# Minibinder mutations against a Pseudomonas phage tail assembly chaperone-like protein

An asparagine at the end of a strand, just before an acidic loop, marks the binding site on the target, a phage tail assembly chaperone-like domain-containing protein from Pseudomonas. All structures and binding outcomes here are computed by a model, not measured.

Target sequence: MKAIIENGLVIALVNGDVDCGVVIPIGNPVSTGWIYKDDTFSEPAAVTVSPDAAATAERQWRAAVLIESDWLVIRHRDELDAGVQTSLSSKQFAKLLAYRQALRDWPTASDAVDSASRPQPPKWLARLSQRVP

Starting 94-residue minibinder: SSDREFYDRAKEIATRVFRKYGYTPLFEEKPYFIRISFPKLGLVIMVFVAEDVDEDAFYPYLIIPAKSLYFIDPKPRHVRVLRKIFRSIVDKVR

The two are predicted to dock like this:
């Protein structure tokens, strides 16, 4: 995933092969509105967050994680359709689908919408997100 | 209405960039994203409206068989950035 920078500010995120933008390190929660300076992404100054805004932010986090993992599902299906060896094992793919389903069921399975109640990714996904291309 | 203005601007930019190379986009507007398809290229581009995300509306856009699939999440007030991104995409896939 790449961040498109204008005037030191992240103004877009792109998942796909493009010649513009800066590569986002896997596992870095960079979002639009973040600051980019000296090859470093930083979150803007914190704003006081109401409970309704906190719930919205957690749902946006959920949506972002689902979107960021979409390419793994699409690649696996494309590899199966093309008849080539898949990059994920069937067991890894099943765990990915289970994680994505847990994300979709959240927060209806939780009394509170916060970062502490977030579904946990498979270990292989967390390691992949930390490994830079 | 700002969402409608964003969709109209995104469609205009995509049309201008891709028609320059003889490709006509097909558009499908959804509650918080627009899908831009180019069947002759096997290309699908998903452009999200990040400021008014309804997470329940993300799931119906899932898995589309395509040779090239892009997801773009711009700030709506920076919609002109799409020209740079689309230019890079068309240079890669044509």
């Amino acid at each position: 995933m790449k961040a498109i920078i204008e005037n030191g500010l992240v103004i877009a995120l792109v998942n796909g092969d493009v010649d513009c933008g800066v590569v986002i390190p896997i596992g870095n929660p960079v979002s639009t509105g973040w600051i980019y300076k000296d090859d470093t992404f930083s979150e803007p100054a914190a704003v006081t967050v109401s409970p309704d805004a906190a719930a919205t932010a957690e749902r946006q986090w959920r949506a972002a994680v689902l979107i960021e993992s979409d390419w793994l599902v699409i690649r696996h299906r494309d590899e199966l359709d093309a008849g080539v060896q898949t990059s994920l094992s069937s067991k890894q793919f099943a765990k990915l689908l289970a994680y994505r389903q847990a994300l979709r069921d959240w927060p209806t399975a939780s009394d509170a919408v916060d970062s502490a109640s977030r579904p946990q990714p498979p270990k292989w996904l967390a390691r992949l997100s930390q490994r830079v291309p | 209405s700002s969402d409608r203005e964003f969709y109209d601007r995104a469609k205009e930019i995509a049309t201008r960039v891709f028609r320059k190379y003889g490709y006509t986009p097909l558009f499908e507007e959804k509650p918080y994203f627009i899908r831009i398809s180019f069947p002759k290229l096997g290309l699908v581009i998903m452009v999200f409206v990040a400021e008014d995300v309804d997470e329940d509306a993300f799931y119906p856009y899932l898995i589309i068989p395509a040779k090239s699939l892009y997801f773009i999440d711009p700030k709506p007030r920076h919609v002109r950035v799409l020209r740079k991104i689309f230019r890079s995409i068309v240079d890669k896939v044509r």

In the starting complex, binder strand 4 and the following loop run alongside target residues I11 to N15, while helix 3 lies across target I4, V14 and the loop from D17 to C20. Each trial mutates the incumbent, the best design so far, and is compared with it.

## Trial 1: I85L

The predicted verdict on I85L is detrimental. Binder I85, in helix 3, rests against target I4 and V14, whereas the leucine variant cannot be docked reliably. Both side chains are hydrophobic and equal in size, so the position of the branch probably matters. Isoleucine stays.

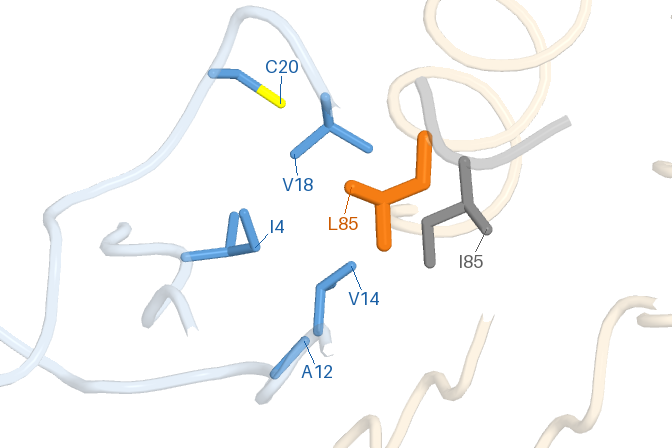
Binder I85L near target I4, V14 and V18, with the old side chain gray, the new one orange and target residues blue. In every panel, a dashed line is a polar contact in that particular model; only those that persist from model to model count as bonds in the text.

## Trial 2: F48H, L62F and F71Y

Against the target, the F48H/L62F/F71Y form is predicted to perform on a par with the incumbent. In a shifted pose, binder position 48 in strand 3 loses target I67, while F62 in helix 2 gains target I74 and D78, and binder F58 also reaches I74. In strand 4, Y71 keeps the backbone hydrogen bond to target N15 but loses the packing. Gains and losses may cancel, and the mutations are not retained.

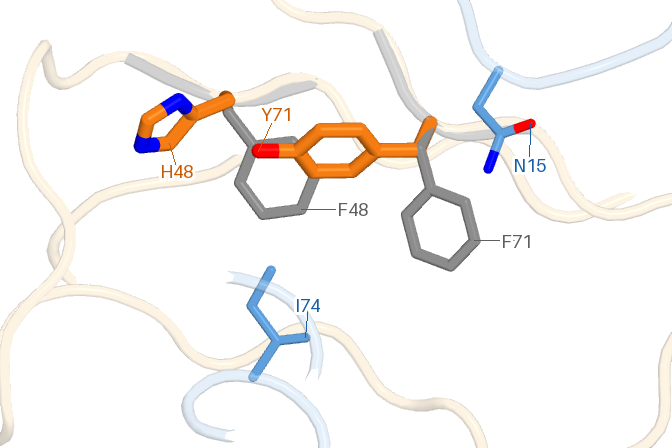
Binder F71Y and F48H, with target N15 and I74.

## Trial 3: D3R, I63H and D91R

Together, D3R, I63H and D91R improve predicted binding. The pose shifts, and binder R91 in helix 3 forms a salt bridge with target D19, where aspartate had no lasting contact. Binder positions 3 (helix 1) and 63 (a loop) stay off the interface. Charge reversal beside the acidic loop is a plausible cause, although it is not tested alone. All three mutations carry forward.

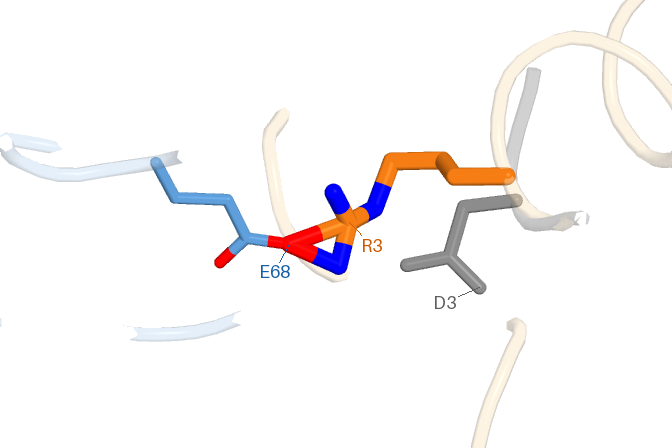
Binder D3R, with target E68.

## Trial 4: F71S

For binding to the target, F71S is predicted to be very harmful. Binder F71 lies against target N15 and pairs with its backbone, but the serine variant finds no dependable placement. Serine has the same backbone groups available, which suggests that the large ring helps seat the strand. The incumbent stands.

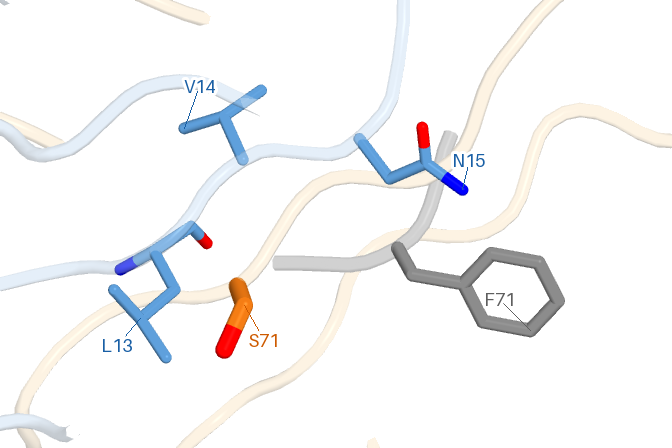
Binder F71S, with target L13, V14 and N15.

## Trial 5: R3H, Y32H and E55P

The R3H/Y32H/E55P combination amounts to an upgrade in predicted binding. These binder positions lie in helix 1, a loop and helix 2, respectively, and none touches the target consistently before or after. The pose moves, but the contacts do not explain the gain. This variant becomes the incumbent.

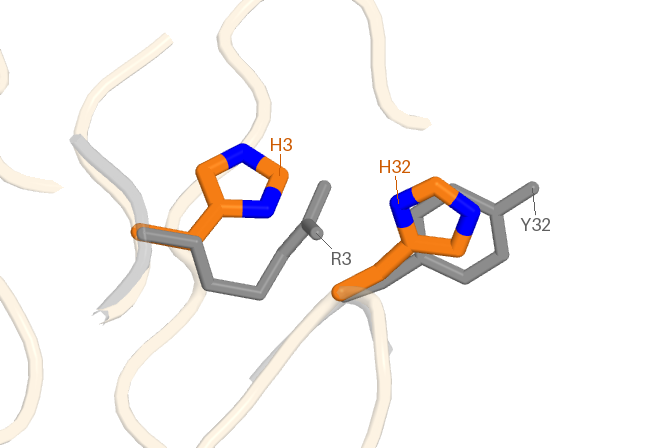
Binder Y32H and R3H, with no target residue near enough to draw.

## Trial 6: S1M

Of the incumbent and the S1M variant, the better predicted binder is the incumbent, by a wide margin. The binder's N-terminal serine has no persistent target contact, yet methionine there leaves the binding mode unresolved. The contacts offer no reason for this, and serine is kept.

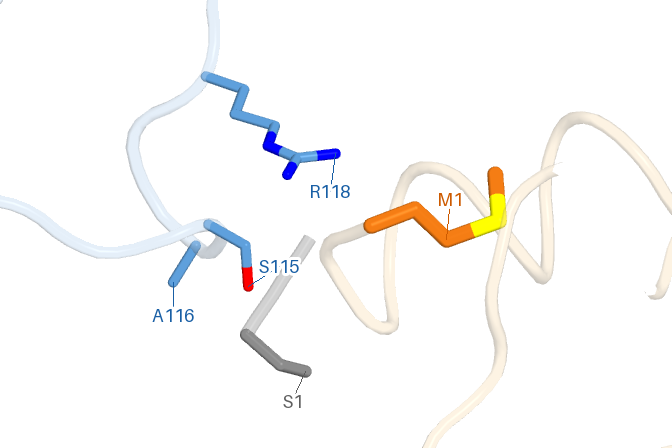
Binder S1M, with target S115, A116 and R118.

## Trial 7: S1L, S88K and K92Y

The computed verdict on S1L/S88K/K92Y is strongly detrimental. In the incumbent's helix 3, S88 touches target V18 and hydrogen-bonds to D19, while K92 forms a salt bridge with target D17. The variant yields no reliable complex. Lysine may crowd the serine's site, and tyrosine removes a complementary charge, but the S1M result makes the terminal mutation a suspect too. None is adopted.

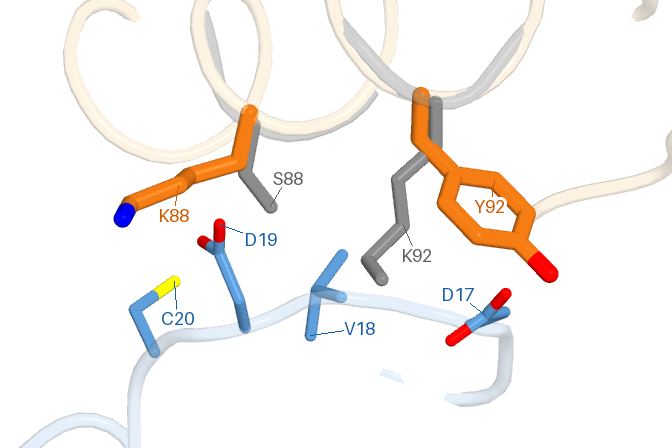
Binder S88K and K92Y, with target D17, V18, D19 and C20.

## Trial 8: E12D, F71K and H78N

The E12D/F71K/H78N form is expected to perform far worse against the target than the incumbent. Binder K71 loses both the backbone pairing and the packing with target N15, and only grazes target A12, L13 and D70. Binder loop residue 78 still meets target I11, and position 12 in helix 1 remains out of contact. The shifted pose adds a salt bridge from binder R35 to target D78. Loss of the ring is the likeliest problem, given F71S, and the set is dropped.

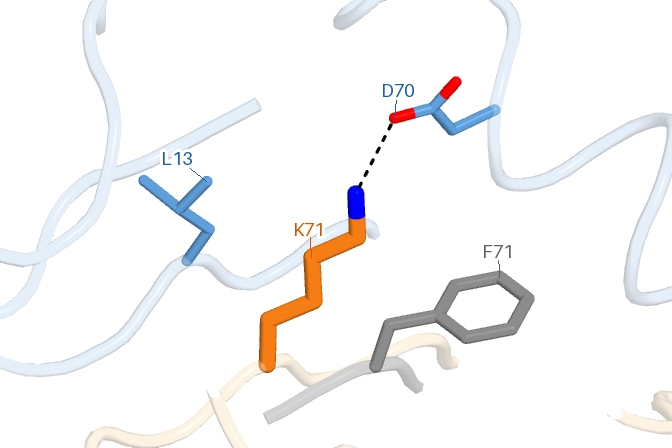
Binder F71K, with target L13 and D70.

## Trial 9: V81L

V81L sharply weakens predicted binding. Binder V81, in helix 3, nestles among target I4, I11 and A12, and with leucine the binder has no well-defined position. This hydrophobic site appears to lack room for a longer side chain, so valine remains.

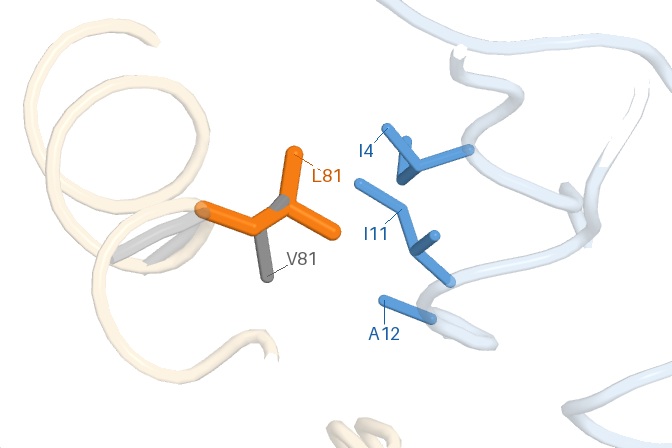
Binder V81L, with target I4, I11 and A12.

## Trial 10: D8T, E12Q and K84Y

For modelled binding, D8T/E12Q/K84Y is harmful. Binder K84 in helix 3 lies against target C20, and tyrosine keeps that contact while adding target I4 as the pose shifts. Neither helix 1 position engages the target before or after. The added packing does not account for the decline, and the incumbent is unchanged.

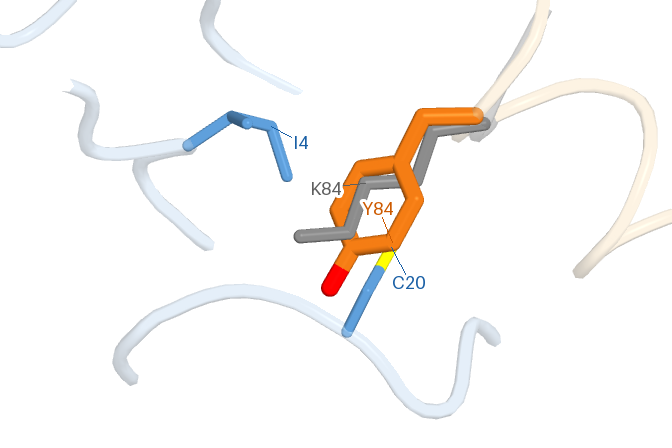
Binder K84Y, with target I4 and C20.

## Trial 11: Y70L

Y70L represents a large downgrade in predicted binding. Binder Y70, in strand 4, covers target G16, D17 and V18 and hydrogen-bonds to the D17 backbone. Leucine instead contacts target V14 in a different pose. A flat ring with a polar tip probably suits this loop better than a branched aliphatic group, and tyrosine is retained.

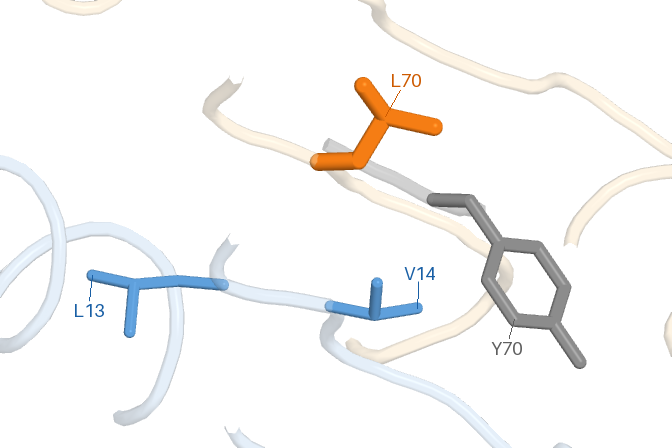
Binder Y70L, with target L13 and V14.

## Trial 12: D73F

Between the incumbent and the D73F variant, the better predicted binder is the variant. Binder position 73 in strand 4 keeps its backbone hydrogen bond with target L13 through a shift in pose, and the new ring also leans on that leucine. Replacing a carboxylate with a nonpolar group likely buries hydrophobic surface beside the strand pairing. D73F carries forward.

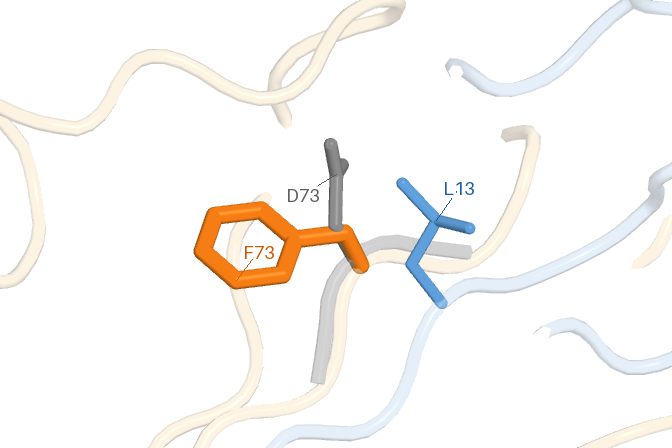
Binder D73F, with target L13.

## Trial 13: P74V, K75L and H78N

The P74V/K75L/H78N variant is judged detrimental to predicted binding. At the end of binder strand 4, V74 sits against target A12, which proline only brushed. In the following loop, L75 preserves lysine's contacts with target I11 and T32, and N78 keeps target I11 while adding a hydrogen bond to E6.

The pose shifts, bringing binder V53 to target R59 and binder P55 to target R62 and A63. However, binder F58 loses target M1, F71 loses its packing against target N15, and R80 loses a salt bridge to target E6. These losses may outweigh the gains, and the incumbent is kept.

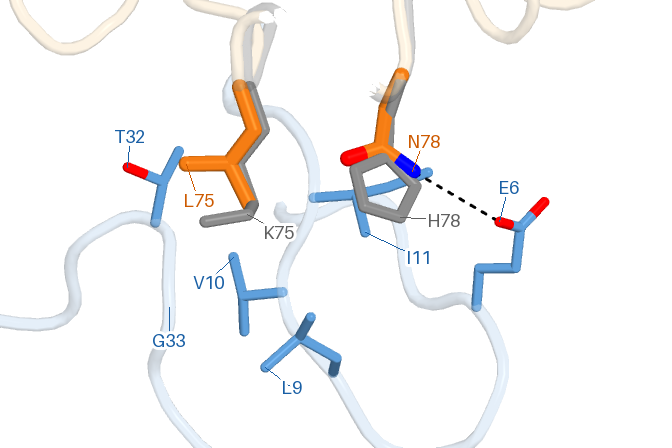
Binder K75L and H78N, with target E6, I11, T32 and their neighbours.

## Trial 14: Y70F, F71I and S88D

Against the target, the Y70F/F71I/S88D form is predicted to fall far below the incumbent. Binder F70 still covers the target loop but lacks the hydroxyl that bonded to D17. Binder I71 retains only the backbone pairing with target N15. In the shifted pose, binder D88 adds contact with target C20 but places a negative charge near D19. Any of these mutations could contribute, and all are discarded.

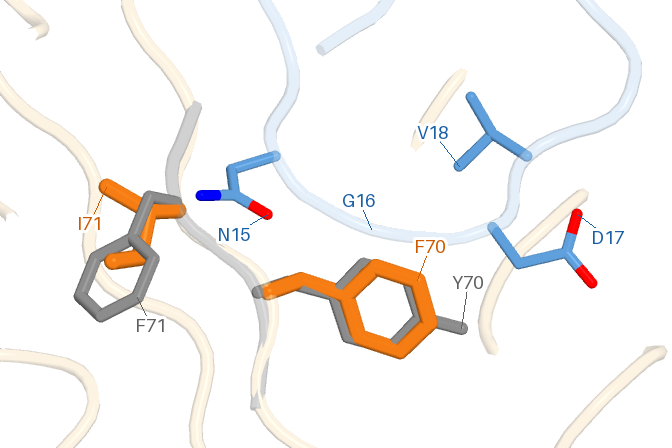
Binder Y70F and F71I, with target N15, G16, D17 and V18.

## Trial 15: F71R, F73S and I85V

Combining F71R, F73S and I85V weakens computed binding. Binder R71 and S73 maintain the backbone bonds to target N15 and L13 but give up the packing of both rings. Binder V85 still reaches target I4 and V14, while F58 leaves target M1 as the pose moves. Backbone pairing apparently benefits from side-chain cover, although the smaller valine may also cost something. The incumbent holds.

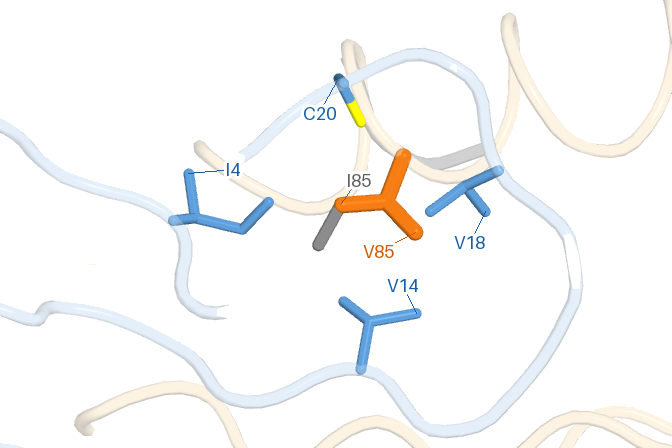
Binder I85V, with target I4, V14, V18 and C20.

## Trial 16: Y70N, F71T and I89F

For target binding, Y70N/F71T/I89F is predicted to be severely harmful. The variant lacks the binder rings that covered target N15 to V18, and it enlarges helix 3 residue 89, which only skimmed target V18. No credible docking emerges. Losing both rings fits the earlier single mutations, though crowding by F89 cannot be excluded. The mutations are not kept.

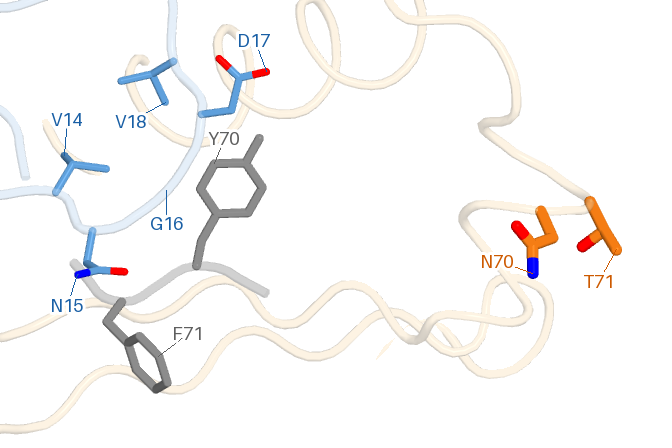
Binder Y70N and F71T, with target V14 through V18.

## The resulting design and what the predictions favor

The best design overall comes from trial 12 and is predicted to bind far better than the start, with a confidently modelled interface. It carries D3H (by way of arginine), Y32H, E55P, I63H, D73F and D91R.

Final sequence: SSHREFYDRAKEIATRVFRKYGYTPLFEEKPHFIRISFPKLGLVIMVFVAEDVDPDAFYPYLHIPAKSLYFIFPKPRHVRVLRKIFRSIVRKVR

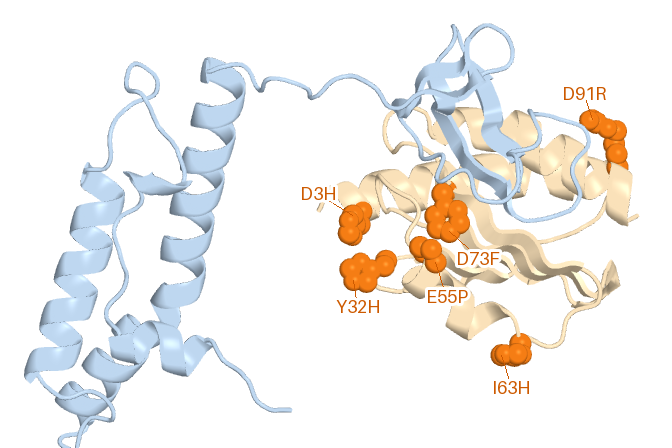
The whole final complex, with the target pale blue, the binder pale orange and side chains that differ from the start as orange spheres.

The predictions favor a binder that pairs its backbone with target N15, L13 and I11 through positions 71, 73 and 75, with binder I72 against target V14. Aromatic side chains suit this strand: tyrosine at 70 over target G16 to V18, and phenylalanine at 71 and 73. Tyrosine at 71 appears tolerable, but is seen only in combination.

On binder helix 3, the preference is for β-branched V81 and I85 against target I4, I11 and V14, and a small polar S88 beside the D19 backbone. Positive residues at binder 80, 91 and 92 complement target E6, D19 and D17, although none is tested alone. The predictions disfavor nonaromatic residues at binder 70 or 71, leucine at 81 or 85, methionine at the N terminus and, less certainly, either charge at 88.